# A minibinder on the strand edge of RimP

The starting design is a 66-residue minibinder that lays its fourth strand alongside a strand of the target, ribosome maturation factor RimP from Mycobacterium bovis.

Target sequence: MTTGLPSQRQVIELLGADFACAGYEIEDVVIDARARPPRIAVIADGDAPLDLDTIAALSRRASALLDGLDGANKIRGRYLLEVSSPGVERPLTSEKHFRRARGRKVELVLSDGSRLTGRVGEMRAGTVALVIREDRGWAVREIPLAEIVKAVVQVEFSPPAPAELELAQSSEMGLARGTEAGA

Starting binder: GYYYEFDGYSLEQYYDEDGNPYYIEADRFRLLDEDDNLLARIADKELYDEDGNLLRPIFVRAFVYQ

In silico complex, binder last:
């Protein structure tokens, strides 16, 4: 049905290897043929924050690859290419999302309908460690991803407590040691 | 090669649900080649607390008109 613009799948296939070599995965592609000019938006995410130099390099490479399309895939006319990091309000839905959100404060809605807020720790084999506030410190709770209905990063207005962040960055899973260390 | 040229900024104050202020700053850049042709415009958007401390990046986004 589309004319003049590649499909979402075609863009992912075209750009994927070069983005991956730079350390980034394409999370989403939006093709908006009705925008003026028509718009291709590429959302990229990785383990390191996207900075100015990296986004510039990725956008130049993406532009060159898109302009290199030929034949039936050639883009005709002017278009806007956007390359962007994800926004802060993207829901976390996969192990990859939780791994990359390590150290971030999130609110979870669990399968029993309860809500739980904490800081994302280590992601292992379908289970994420969550650092939660307790009366005299911090505790780590392991939560199976299968029990998470919704997960959203929360805006923080203060730096995390050092003890909380240390637990979130720890490689030790399943330990309730934060009460003892979290003063 | 290429280089950046600062293209301005905006700073907007908002309030959370509890009435605490926070700020969103957007810095804009032009990316230029050695002949001064515009290659891209880039927006770098960040969230700040009321004391001016960076809380977190929001996004970085490049716009290329073809």
């Amino acid at each position: 049905m589309t004319t003049g613009l590649p499909s979402q799948r075609q863009v992912i296939e075209l750009l994927g290897a070069d983005f991956a070599c730079a350390g980034y995965e394409i999370e989403d592609v939006v093709i908006d043929a009705r925008a003026r000019p028509p718009r291709i938006a590429v959302i990229a995410d990785g383990d390191a924050p996207l900075d100015l130099d990296t986004i510039a390099a990725l956008s130049r490479r993406a532009s060159a690859l898109l302009d290199g399309l030929d034949g039936a895939n050639k883009i005709r006319g002017r278009y806007l290419l956007e390359v962007s990091s994800p926004g802060v309000e993207r829901p976390l839905t996969s192990e990859k999302h939780f791994r990359r959100a390590r150290g971030r404060k999130v609110e979870l809605v669990l399968s029993d309908g309860s809500r739980l807020t904490g800081r994302v720790g280590e992601m292992r084999a379908g289970t994420v460690a969550l650092v939660i506030r307790e009366d005299r410190g911090w505790a780590v709770r392991e939560i199976p991803l299968a029990e998470i209905v919704k997960a959203v990063v929360q805006v923080e207005f203060s730096p995390p407590a050092p003890a909380e962040l240390e637990l979130a960055q720890s490689s030790e899973m399943g330990l309730a040691r934060g009460t003892e260390a979290g003063a | 090669g290429y280089y950046y040229e600062f293209d301005g900024y905006s700073l907007e104050q908002y309030y959370d649900e509890d009435g605490n202020p926070y700020y969103i700053e957007a810095d804009r850049f032009r990316l230029l080649d050695e002949d001064d042709n515009l290659l891209a415009r880039i927006a770098d958007k960040e969230l700040y607390d009321e004391d001016g401390n960076l809380l977190r990046p929001i996004f970085v986004r490049a716009f290329v008109y073809q």

Binder residues Val60, Ala62, Val64 and Gln66 form backbone hydrogen bonds with RimP Ser85, Val83, Leu81 and Tyr79, respectively. The binder's Tyr4, Phe29, Leu31 and Ile42 cover a neighbouring target helix, while its Tyr22 and Leu47 meet the loop carrying RimP Val155 and Phe157.

All structures and binding effects here are computed predictions, not measurements. Each variant is compared with its parent, the best design so far. Residues belong to the binder unless assigned to RimP.

## The pairing strand and nearby loops

Arg56→Gln replaces a fourth-strand arginine that sits near another positive charge, RimP Arg104. The variant is predicted to bind more strongly than the parent. Glutamine only grazes its target neighbours, so the gain probably comes from relieving charge repulsion. Gln56 is carried forward, although Tyr2 loses contact with RimP Arg60.

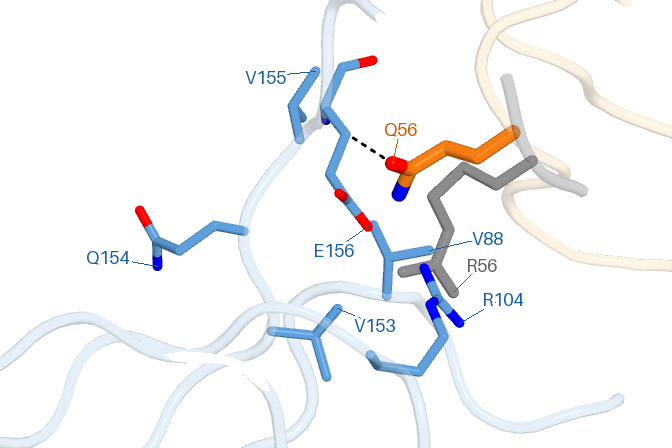
Arg56→Gln, with the old side chain gray, the new one orange, and RimP residues including Val88, Arg104 and Glu156 blue. Throughout, dashed lines are the polar contacts of just the one model drawn; the text goes by what most predictions agree on, which may be fewer bonds.

Ala62→Asn alters the residue whose backbone pairs with RimP Val83. It probably leaves the binder holding the target far less tightly. No reliable complex emerges; asparagine may be too large and polar for the space between the paired strands and the target helix.

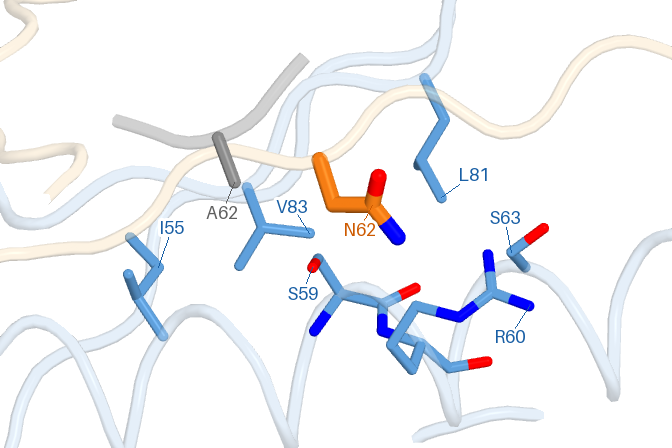
Ala62→Asn laid onto the parent's pose, near RimP Ile55, Ser59 and Val83.

Leu55→Ile + Gln56→Val + Val64→His changes residues that respectively touch RimP Phe157, skim the same loop and pair with RimP Leu81. Modelling suggests that this greatly hinders recognition. The binder cannot be placed with confidence. Histidine might crowd the target helix, but no substitution can be blamed individually.

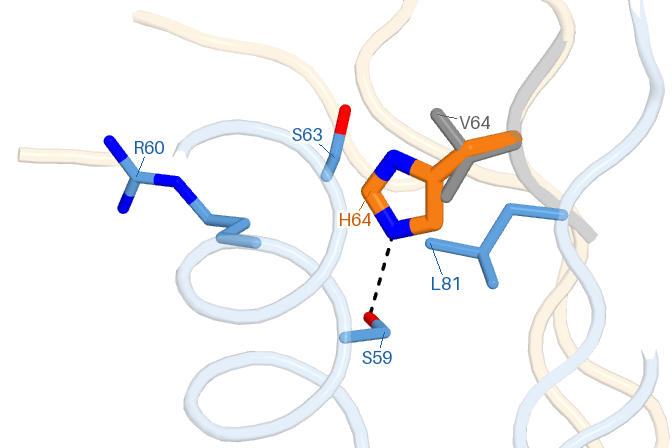
Val64→His beside RimP Ser59, Ser63 and Leu81.

Asp16→Tyr replaces a first-strand residue resting against RimP Phe157. This form is predicted to perform about on a par with the parent, which is retained. Tyrosine finds no lasting contact. Gains elsewhere, including a salt bridge from Glu17 to RimP Lys150, may offset losses such as the hydrogen bond from Arg61 to RimP Ser84.

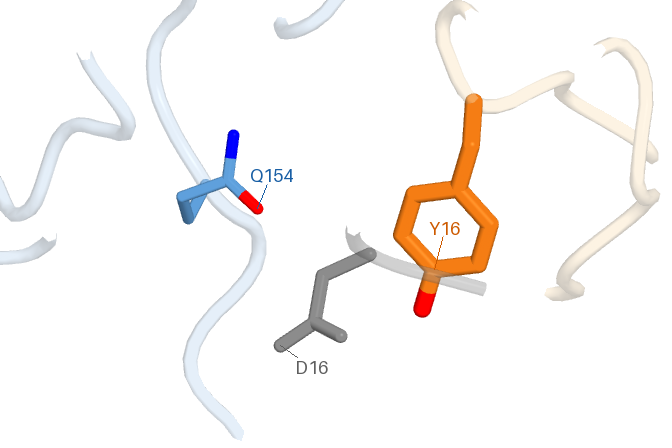
Asp16→Tyr near RimP Gln154, with the parent laid onto the new pose.

Ala40→Thr + Pro57→Val + Arg61→His alters light contacts with RimP Ser59 and Val88, along with the arginine that bonds to RimP Ser84. Were the binder to take these on, the expected result would be a large loss of binding. Without a dependable structure the cause is unclear, though losing proline's rigidity or arginine's hydrogen bond could contribute.

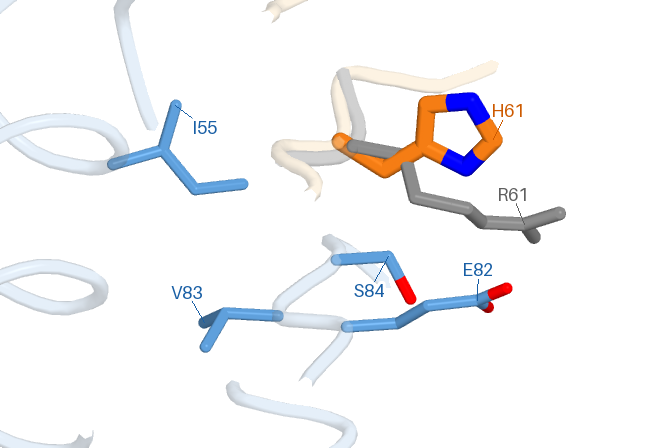
Arg61→His near RimP Glu82 and Ser84.

Val64→Ile lengthens a side chain lying against RimP Leu81. Predicted recognition is essentially unchanged, and valine stays. Isoleucine keeps the backbone pairing but leans on RimP Ser59 and Ser63, polar partners that presumably offer little reward for extra hydrocarbon.

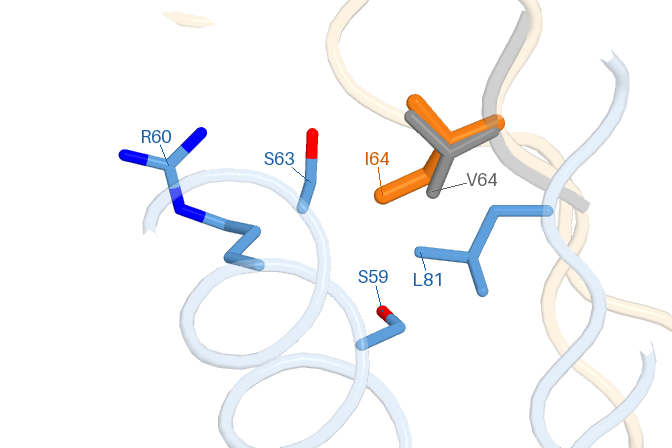
Val64→Ile among RimP Ser59, Ser63 and Leu81.

## The sheet facing the target's helix and loop

Asp44→His changes a third-strand residue that just brushes RimP Leu52. The variant is predicted to bind about as strongly as the parent and is not adopted. Histidine makes no persistent contact, suggesting a peripheral position.

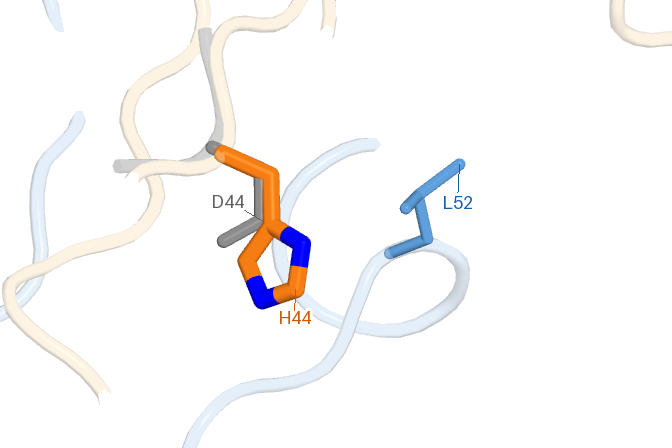
Asp44→His near RimP Leu52.

Leu47→Gly removes the third-strand side chain that rests on RimP Val155. This probably leaves binding much weaker. No trustworthy placement is found. Glycine gives up a hydrophobic contact and tends to destabilize strands, either of which could explain the loss.

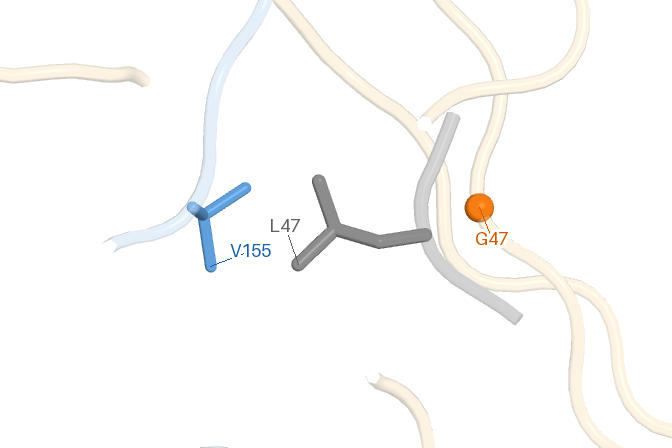
Leu47→Gly beside RimP Val155.

Asp44→Val + Ala62→Tyr + Gln66→Phe changes the peripheral aspartate, the alanine paired with RimP Val83, and a glutamine that bonds to RimP Asp67 and pairs with RimP Tyr79. The model suggests severely hindered recognition and offers no convincing complex. Crowding at position 62 would agree with the asparagine result, although the other substitutions may contribute.

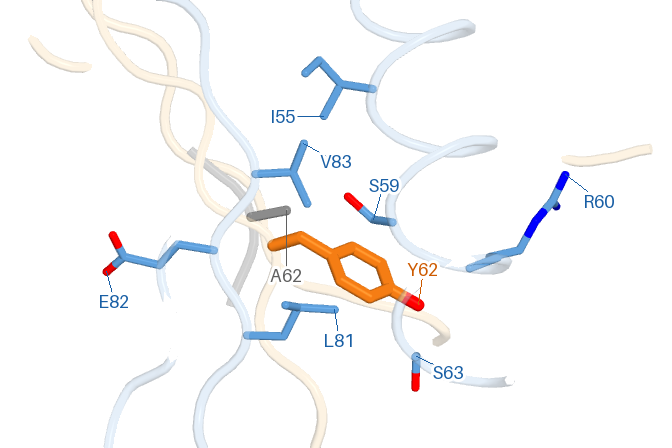
Ala62→Tyr among RimP Ile55, Ser59, Leu81 and Val83.

Leu31→Tyr replaces a second-strand leucine lying against RimP Ala56 and Arg60. This form is predicted to perform better than the parent and takes its place. Tyrosine keeps the alanine contact and hydrogen-bonds to RimP Arg60, which Tyr2 also engages as the binder shifts. A ring tipped with a hydroxyl seems to suit this partly nonpolar, partly charged helix surface, despite some contacts lost elsewhere.

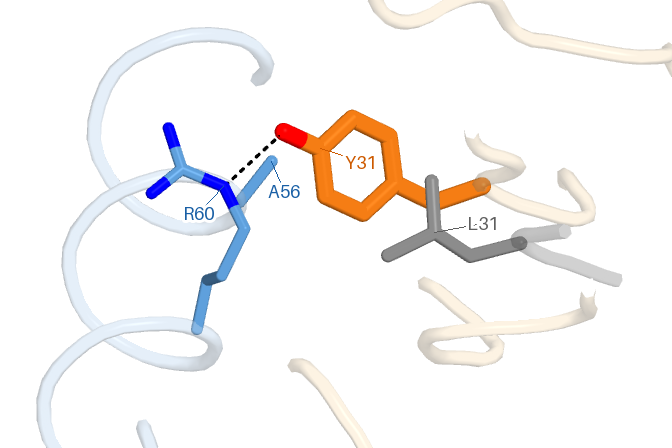
Leu31→Tyr beside RimP Ala56 and Arg60.

Asp16→Tyr returns in the new parent, where the aspartate has no stable target contact. Taking it on now would bring a large predicted loss of binding. Tyrosine reaches RimP Phe157, but the binder moves, separating Glu17 from RimP Lys150 and Tyr22 from RimP Val155. That rearrangement may cost more than it gains; a substitution's effect can depend on its parent.

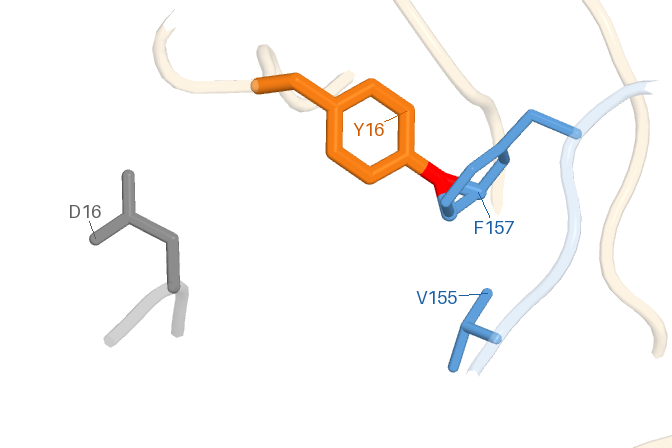
Asp16→Tyr near RimP Val155 and Phe157, with the parent laid onto the new pose.

## The target's serines and the interface rim

Tyr14→Leu + Phe59→Gln + Val64→Thr replaces a tyrosine lying on RimP Val88 and Glu89, a phenylalanine grazing RimP Ser85 and Gly87, and the valine paired with RimP Leu81. Predicted recognition is better, and this variant becomes the parent. Gln59 hydrogen-bonds to the backbone of RimP Ser85, while Thr64 keeps its pairing and bonds to RimP Ser59. The binder shifts, bringing Asp16, Tyr22 and Leu47 against RimP Phe157, which Leu14 only skims. Matching polar groups plausibly helps, but the individual contributions are unresolved.

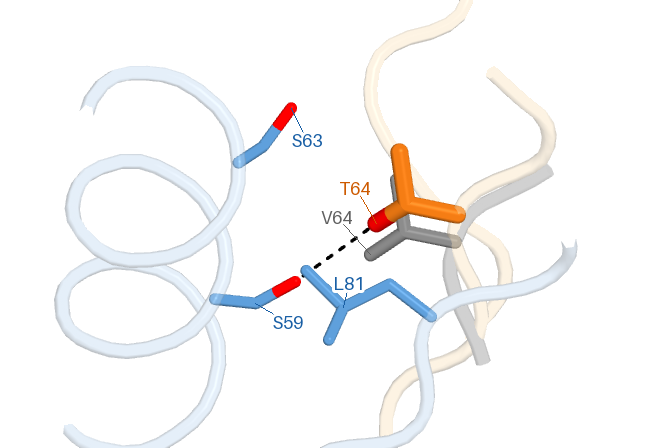
Val64→Thr among RimP Ser59, Ser63 and Leu81.

Gln59→Ile exchanges the glutamine that bonds to RimP Ser85 and touches RimP Gly87. The variant is predicted to bind less strongly than the parent. Isoleucine preserves the glycine contact, but its side chain cannot hydrogen-bond, suggesting that glutamine's amide matters.

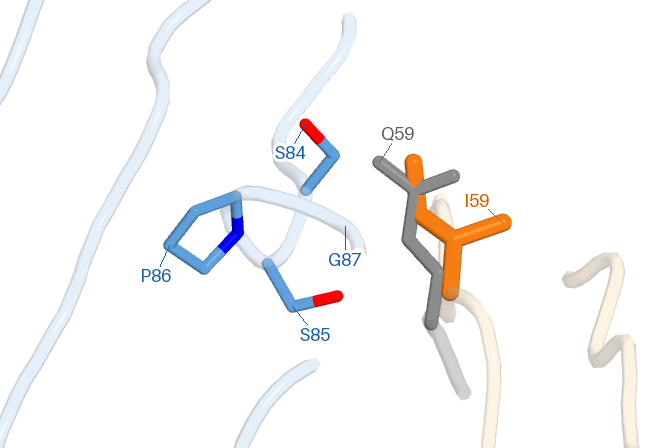
Gln59→Ile beside RimP Ser85, Pro86 and Gly87.

Leu47→Phe enlarges the residue nestled against RimP Val155 and Phe157. The binder probably holds the target much less tightly. Phenylalanine retains only the valine contact, and Tyr31 loses its bond to RimP Arg60. Together with the glycine result, this suggests a need for leucine's size and shape.

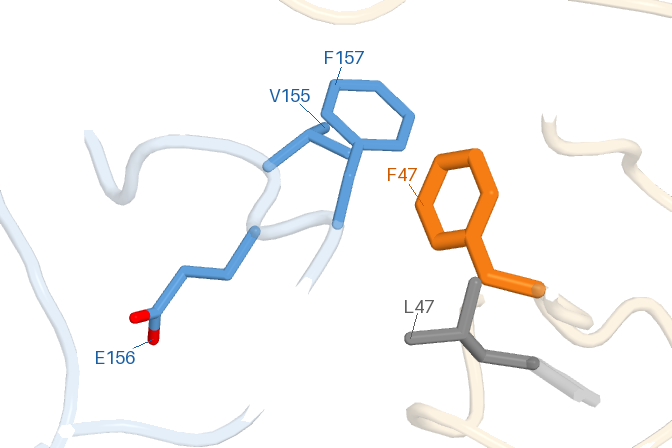
Leu47→Phe beside RimP Val155 and Phe157.

Tyr31→Asp + Gln59→Tyr + Thr64→Met replaces the hydrogen-bond partners of RimP Arg60, Ser85 and Ser59. Modelling suggests that this sharply hinders recognition. The bound arrangement is uncertain, so disruption of those bonds is only a plausible explanation.

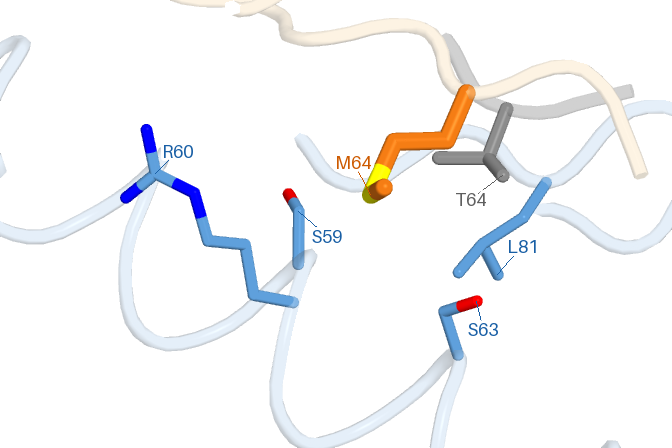
Thr64→Met near RimP Ser59, Ser63 and Leu81.

Gln59→Tyr alone replaces the amide bonded to RimP Ser85. This form is predicted to perform worse than the parent. Tyrosine makes only glancing contact with that loop, and Ala62 loses its contact with RimP Ile55. As with isoleucine, the missing hydrogen bond is a likely cause.

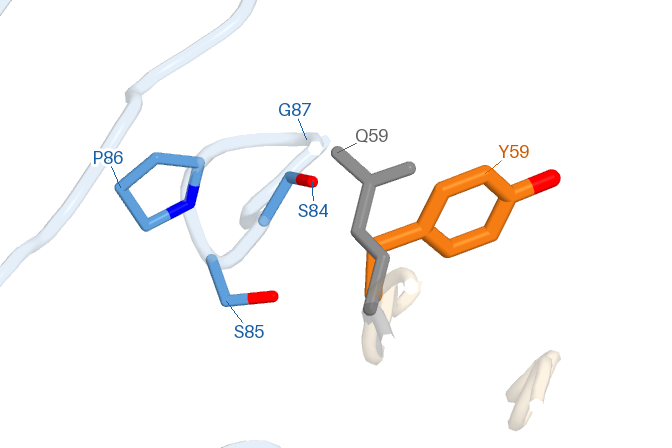
Gln59→Tyr beside RimP Ser85, Pro86 and Gly87.

Glu17→Pro changes a loop residue with no sustained target contact in this parent. Were the binder to adopt it, a loss of binding would be expected. Proline makes no lasting contact either, so contacts do not explain the result; it may constrain the loop unfavourably.

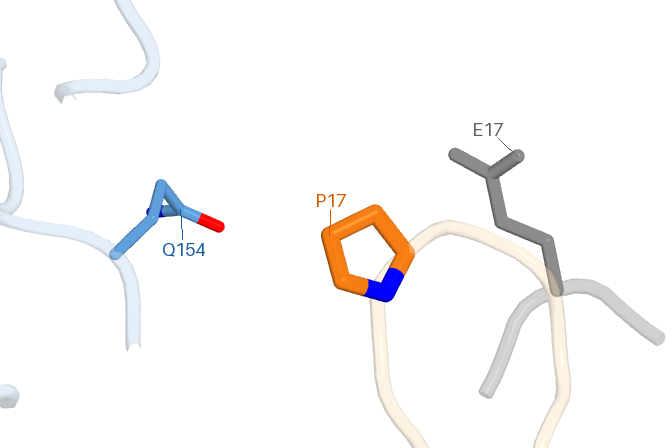
Glu17→Pro near RimP Gln154, with the parent laid onto the new pose.

## The whole interface

The best design carries Tyr14→Leu + Leu31→Tyr + Arg56→Gln + Phe59→Gln + Val64→Thr. It is predicted to bind far better than the starting design, with a confidently modelled interface.

Final binder: GYYYEFDGYSLEQLYDEDGNPYYIEADRFRYLDEDDNLLARIADKELYDEDGNLLQPIQVRAFTYQ

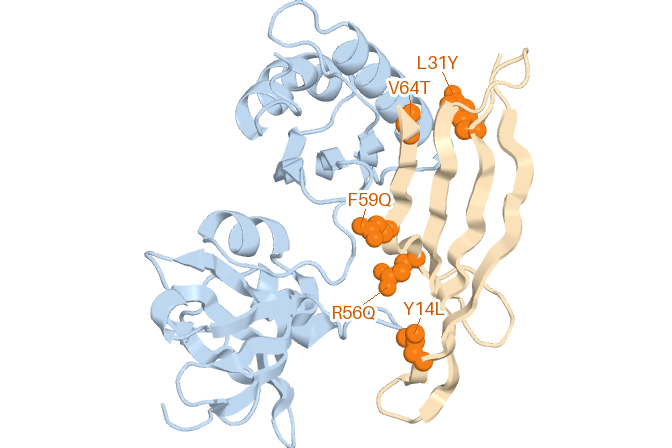
The final complex, with RimP pale blue, the binder pale orange and side chains that differ from the start as orange spheres.

The predictions favour a binder that pairs positions 60, 62, 64 and 66 with RimP's strand edge. Position 62 appears to need a small side chain such as alanine. Position 64 accommodates the β-branched valine, isoleucine and threonine, the last offering a hydroxyl to RimP Ser59. Glutamine is favoured at 59, where it bonds to the target backbone, and at 56, where it avoids a like charge.

On either side of that strand, the predictions favour tyrosine at 31 against RimP Ala56 and Arg60, and leucine at 47 against RimP Val155 and Phe157. They argue against positive charge near RimP Arg104, added bulk at 62, glycine or phenylalanine at 47, side chains that give up the hydrogen bond at 59, proline at 17, and tyrosine at 16 once Tyr31 is present.